# Shaping a minibinder against a GLPGLI family protein

The target is a GLPGLI family protein from Flavobacterium.

Target sequence: MKKLILIFVLILNLSCSSDTSEVGNELPYFSFLQIDNDKFVNSTEVGKILIYKNQNNAELKFKVLKNKTEKQLESRGDFVNGFTKYFYYDEQRIEMQSTLFAEGDFCCNSSFYLSLKRWPKTFQTNPIVISKDSKFITNIGLVPFVTGIQSAFLDYTEQLIDMTINGVIYNKVRKIDITPNPFPNANWQLPSLKNIYFEQNKGVIGFDDLQNNEWRLQN

Starting binder sequence: MKLTKEEQVLATFEQFVGHMDIAIAKGKSDDFKDGILDHHVSELLKIAGSNRELLQLIKDKFEAYDAR

Every structure and binding outcome here is a computed prediction, not a measurement.

## Along the binder's helices

Per the model, the binder substitution Lys33Glu appears to compromise binding severely relative to the baseline, the best design so far. Lys33, on helix 2, has no stable contact with the target, and the mutant cannot be placed reliably. The contacts do not explain why this charge reversal costs so much.

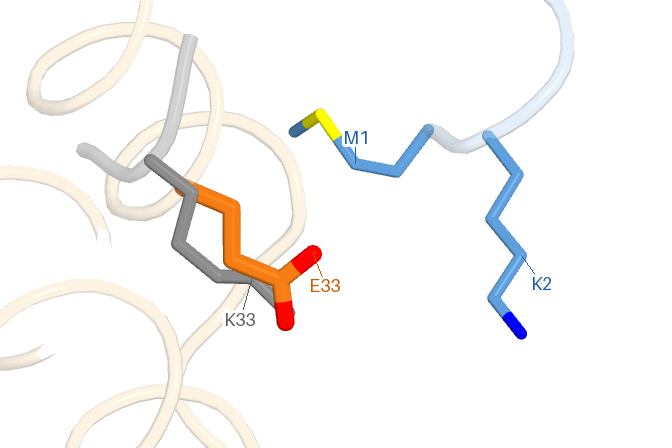
Lys33Glu is shown with the old side chain in gray, the new one in orange, and target Met1 and Lys2 in blue. In every panel, a dashed line is a polar contact in that particular model; the text counts only contacts that most of the models share.

The predicted effect of His19Phe on binding, judged against the baseline, is a reduction. On helix 1, His19 hydrogen-bonds to the backbone and side chain of target Ser151 and rests against Ala152, Phe153 and Thr179. A phenyl ring cannot make those bonds, which may explain the loss, although the mutant's placement is uncertain.

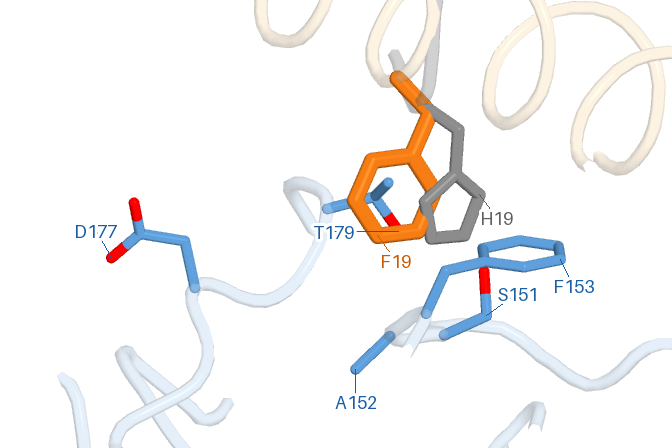
His19Phe is shown with target Ser151, Ala152, Phe153 and Thr179.

With Asp66Glu, predicted binding stays roughly put. This helix 3 residue trades target Leu6 for Leu4 and Ile5, while binder Gln8 picks up target Phe145. Either length of acidic side chain seems acceptable, and the baseline keeps Asp66.

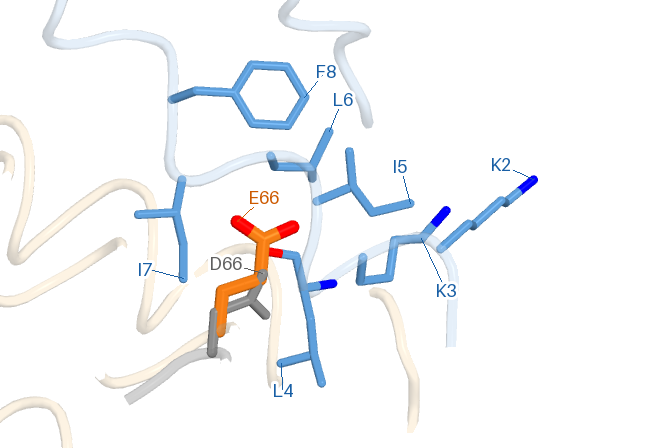
Asp66Glu is shown with target Leu4, Ile5 and Leu6.

The expected effect of Asp38Tyr on affinity is detrimental. Asp38, on helix 2, lies against target Trp119. Tyrosine keeps that contact, reaches target Phe123 and hydrogen-bonds to Arg76, but binder Gln15 and His19 lose their bonds to the side chain of target Ser151. The local gains may come at the expense of the fit along helix 1.

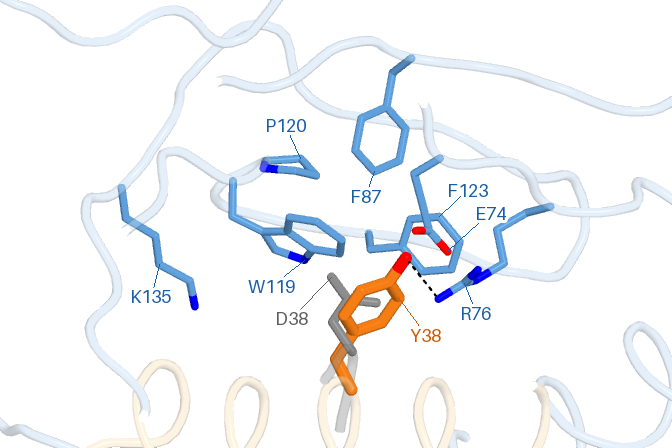
Asp38Tyr is shown with target Arg76, Trp119 and Phe123.

Basically, Asp34Met pushes predicted binding nowhere. On helix 2, Asp34 only grazes target Lys135. Methionine finds a hydrophobic partner in target Leu4, but binder Asp31 loses its salt bridge to target Lys121. These changes may cancel, and the substitution is not kept.

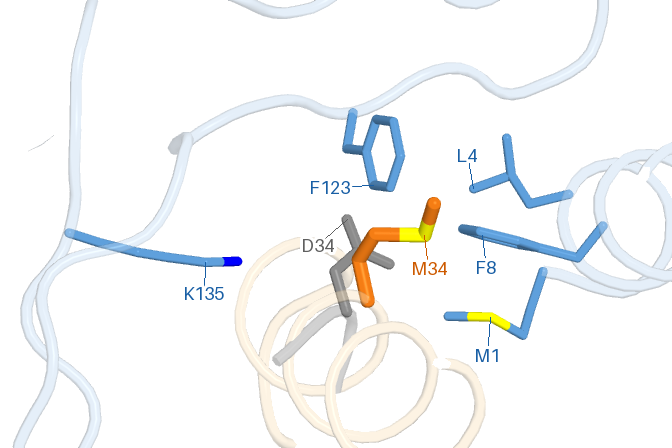
Asp34Met is shown with target Leu4 and Lys135.

Per the model, combining Phe32Leu with Phe62Val appears to compromise binding. Phe32 on helix 2 covers target Phe153, Leu154 and Asp155, while Phe62 on helix 3 meets target Ile5 and Val9. Smaller side chains plausibly bury less of these surfaces, but the mutant has no dependable placement, and neither substitution can be blamed alone.

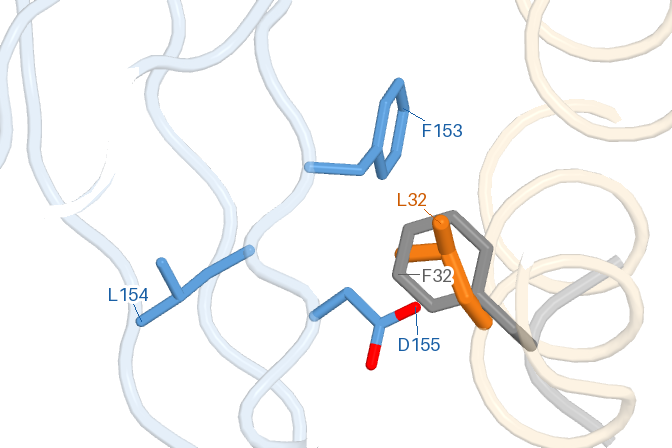
Phe32Leu is shown with target Phe153, Leu154 and Asp155.

## Helix 1 and the charged start of helix 2

The predicted effect of Thr12Asn together with Ile22Arg, judged against the baseline, is an improvement in binding. Both sit on helix 1. Thr12 hydrogen-bonds to target Thr147, whereas Asn12 has no lasting partner. Ile22 only brushes target Asp177 and Ile178, whereas Arg22 lies against both and hydrogen-bonds to Thr179.

The binder also shifts: its Gln15 and His19 gain bonds to target Thr179 and give up those to the Ser151 side chain. A long, positive side chain plausibly suits the acidic neighborhood of position 22, but this mutant cannot apportion the credit. Both substitutions enter the baseline.

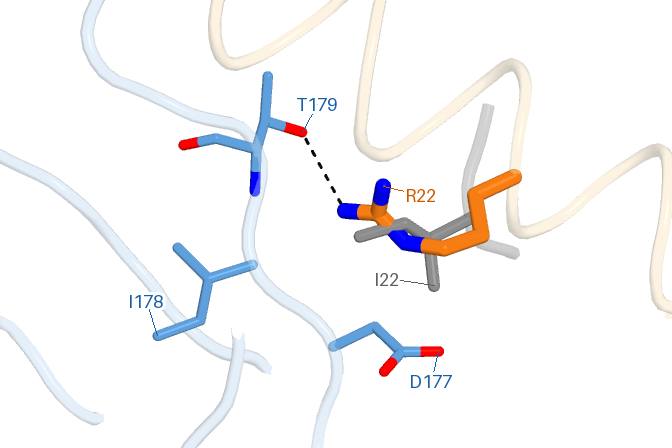
Ile22Arg is shown with target Asp177, Ile178 and Thr179.

What happens to predicted binding with His19Asn is that it goes up. Asparagine preserves the bond to the backbone of target Ser151 and the contact with Phe153. It lets go of target Ile178 but adds hydrogen bonds to the Ser151 and Thr179 side chains. Read alongside His19Phe, this suggests that the site prefers a compact polar group to a hydrophobic ring. Asn19 is carried forward.

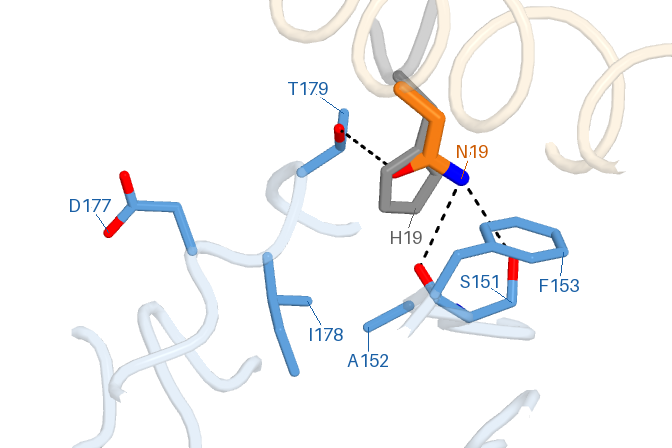
His19Asn is shown with target Ser151, Phe153 and Thr179.

For Asp34Glu, essentially no effect on affinity is expected. Like aspartate, glutamate merely skims target Lys121 and Lys135, adding only glancing contact with Lys3 and Thr122. Given the similar result with methionine, binder position 34 looks tolerant. Asp34 stays.

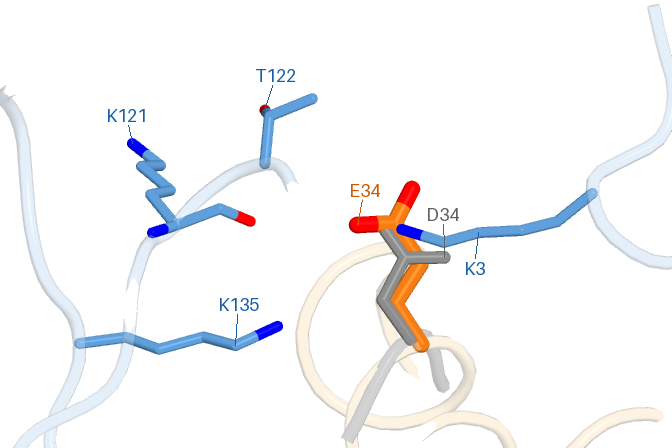
Asp34Glu is shown with target Lys3, Lys121, Thr122 and Lys135.

Basically, Arg22Tyr pushes predicted binding sharply downward. Arginine hydrogen-bonds to target Thr179 and the backbone of Asp177, while tyrosine simply leans on Asp177. Binder Gln15 and Asn19 also lose their bonds to the backbone of target Ser151. Arginine's reach and hydrogen-bond donors probably help hold the wider helix 1 network in place.

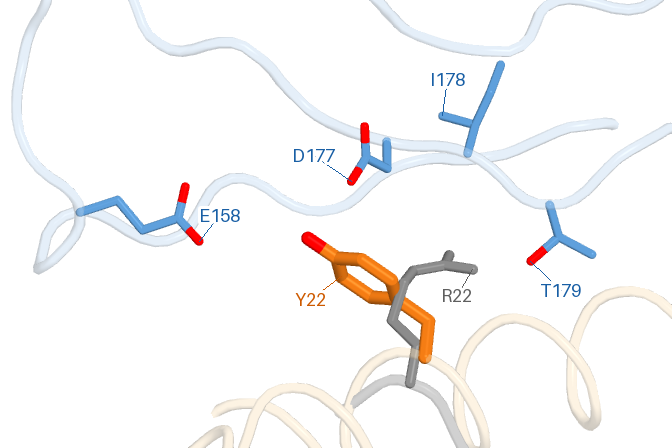
Arg22Tyr is shown with target Glu158, Asp177, Ile178 and Thr179.

Per the model, Asp31Trp appears to compromise binding badly. Early in helix 2, Asp31 sits against target Lys121 and Lys135, forming a salt bridge with Lys121. Tryptophan retains only the Lys135 contacts, and binder Asn19 and His40 lose hydrogen bonds to target Ser151. A bulky, neutral ring seems a poor match for this positive patch.

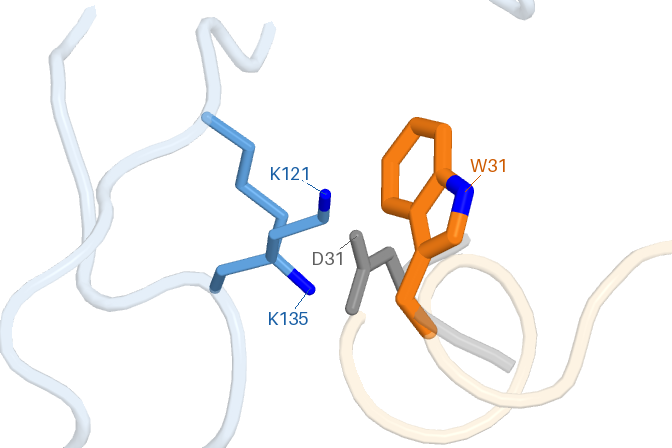
Asp31Trp is shown with target Lys121 and Lys135.

The computed effect of Glu14Thr on binding, judged against the baseline, is an improvement. This helix 1 position touches target Pro182 before and after. Elsewhere, binder Phe32 gains contact with target Leu154, while binder Asn19 loses bonds to target Thr179 and the Ser151 side chain. A short, uncharged residue may sit more comfortably beside proline, but the contacts do not clearly explain the gain. Thr14 joins the baseline.

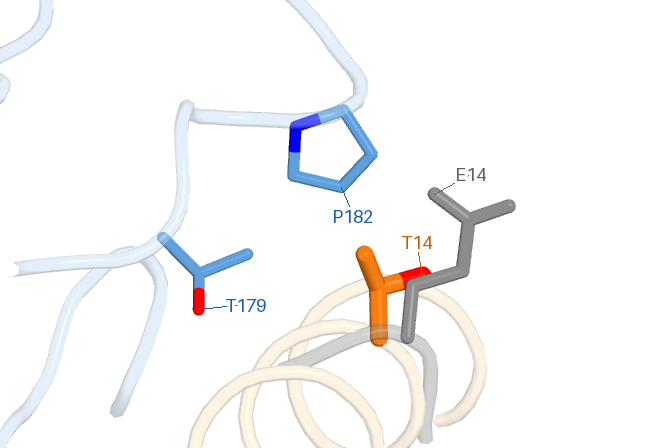
Glu14Thr is shown with target Thr179 and Pro182.

## The surfaces of helices 2 and 3

With Gln56Tyr, modelled binding stays about where it is. Neither side chain at this helix 3 position engages the target consistently, so the ring probably has little to offer. Binder Ile47 gains contact with target Thr147 without evident benefit, and the baseline is unchanged.

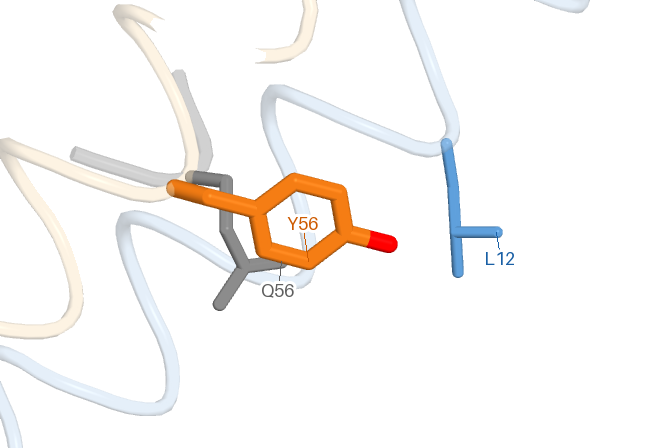
Gln56Tyr is shown with target Leu12.

The expected effect of Asp38Ala on affinity is strongly detrimental. In the current baseline, Asp38 hydrogen-bonds to target Trp119 and forms a salt bridge with Lys135. Alanine still touches the tryptophan but makes neither polar interaction. Since the larger tyrosine also falls short, a small acidic group seems to be what suits this site.

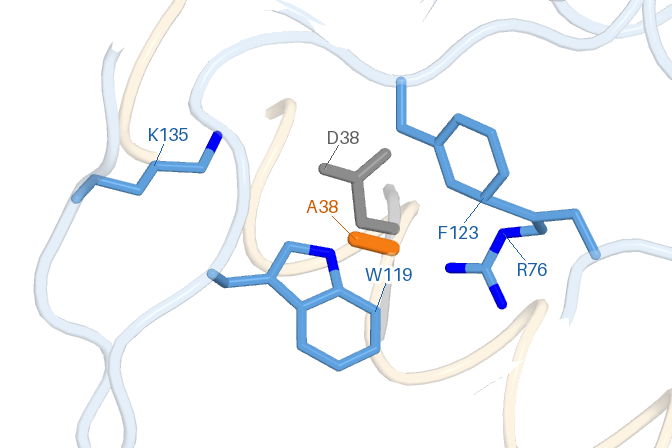
Asp38Ala is shown with target Arg76, Trp119, Phe123 and Lys135.

Basically, Phe32Ser drives predicted binding far downward. The phenyl ring spans target Phe153, Leu154 and Asp155, whereas small, polar serine holds on to none of them. Binder Gln15 also loses its bond to the backbone of target Pro180. Lost aromatic packing is the likely cause, consistent with the earlier mutant containing Phe32Leu.

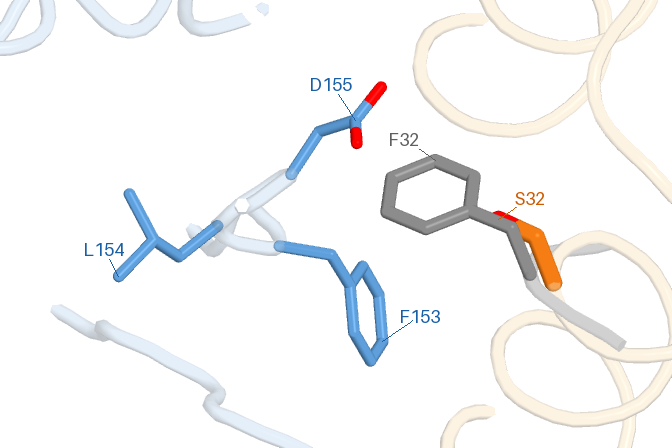
Phe32Ser is shown with target Phe153, Leu154 and Asp155.

Per the model, Ile36Met appears to weaken binding. Both side chains reach from helix 2 to target Phe153, and binder Leu3 even gains contact with target Trp188, so the contacts leave the decline unexplained. Branched isoleucine may simply offer a firmer surface than flexible methionine.

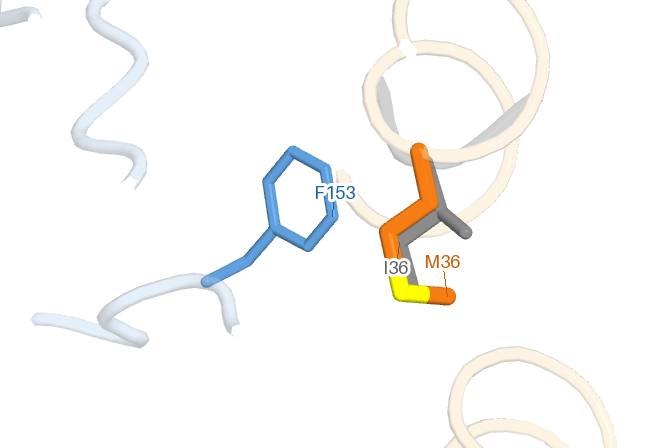
Ile36Met is shown with target Phe153.

## Helix 1 and the target's proline-rich loop

The predicted effect of Thr14Met on binding, judged against the baseline, is a large reduction. Threonine rests on target Pro182, while methionine meets Phe183 and the binder shifts. Binder Glu7 and Leu10 lose their hold on that ring, and binder Gln15 loses its bond to the backbone of target Ser151. As threonine outperforms both glutamate and methionine, a short side chain probably fits better here.

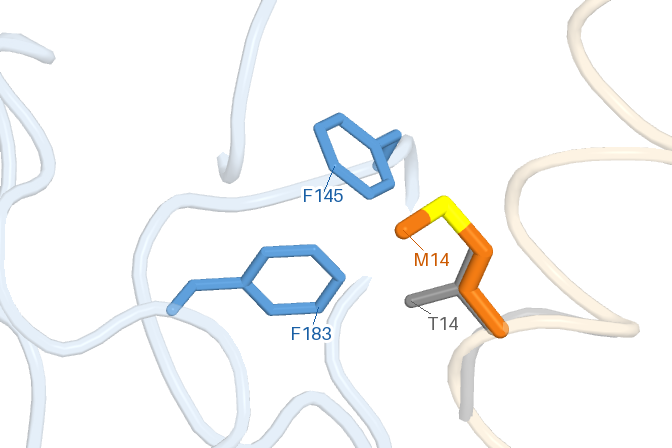
Thr14Met is shown with target Phe145 and Phe183, with the old binder overlaid on the new pose.

What happens to predicted binding with Gln15Tyr plus Leu45Val is that it drops steeply. On helix 1, Gln15 hydrogen-bonds to the target backbone at Ser151, Thr179 and Pro180. Tyrosine extends the packing to target Asn181 and Pro182 but makes none of those bonds. On helix 2, Leu45 lightly touches target Phe8 and Ile11, and valine has no persistent contact. Losing the glutamine amide is the likelier cause, though the substitutions are not tested separately.

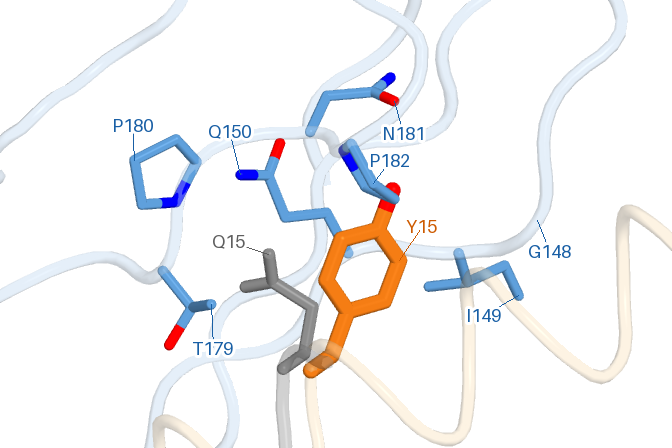
Gln15Tyr is shown with target Ile149, Gln150 and Thr179 through Pro182.

## The interface as a whole

The best design carries Thr12Asn, Glu14Thr, His19Asn and Ile22Arg. It is predicted to bind far better than the starting binder, and its interface is modelled with confidence.

Final binder sequence: MKLTKEEQVLANFTQFVGNMDRAIAKGKSDDFKDGILDHHVSELLKIAGSNRELLQLIKDKFEAYDAR

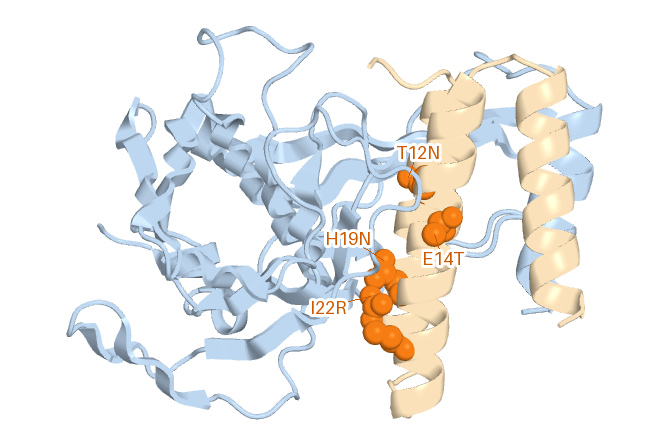
The final complex is shown with the target in pale blue, the binder in pale orange, and side chains that differ from the start as orange spheres.

On binder helix 1, the predictions favor polar side chains that can bond to the target's backbone: Gln15 and Asn19 at target Ser151, and Arg22 at target Asp177, with Thr179 as a further partner. Binder position 14 does best with a short residue such as threonine beside target Pro182, leaving Phe183 to the binder's Glu7, Leu10 and Ala11. The contribution of binder Asn12 remains unresolved.

On helix 2, they favor aromatic Phe32 and branched Ile36 against target Phe153. Small acids flank this patch, with binder Asp31 paired to target Lys121, and binder Asp38 to target Trp119 and Lys135. Binder Lys33 is best left alone, for reasons the contacts do not reveal, while positions 34, 56 and 66 tolerate the substitutions tried.

The predictions argue against shrinking the binder's aromatic packing, removing its paired acids, or replacing its hydrogen-bonding side chains with bulky rings, even when a ring touches more of the target.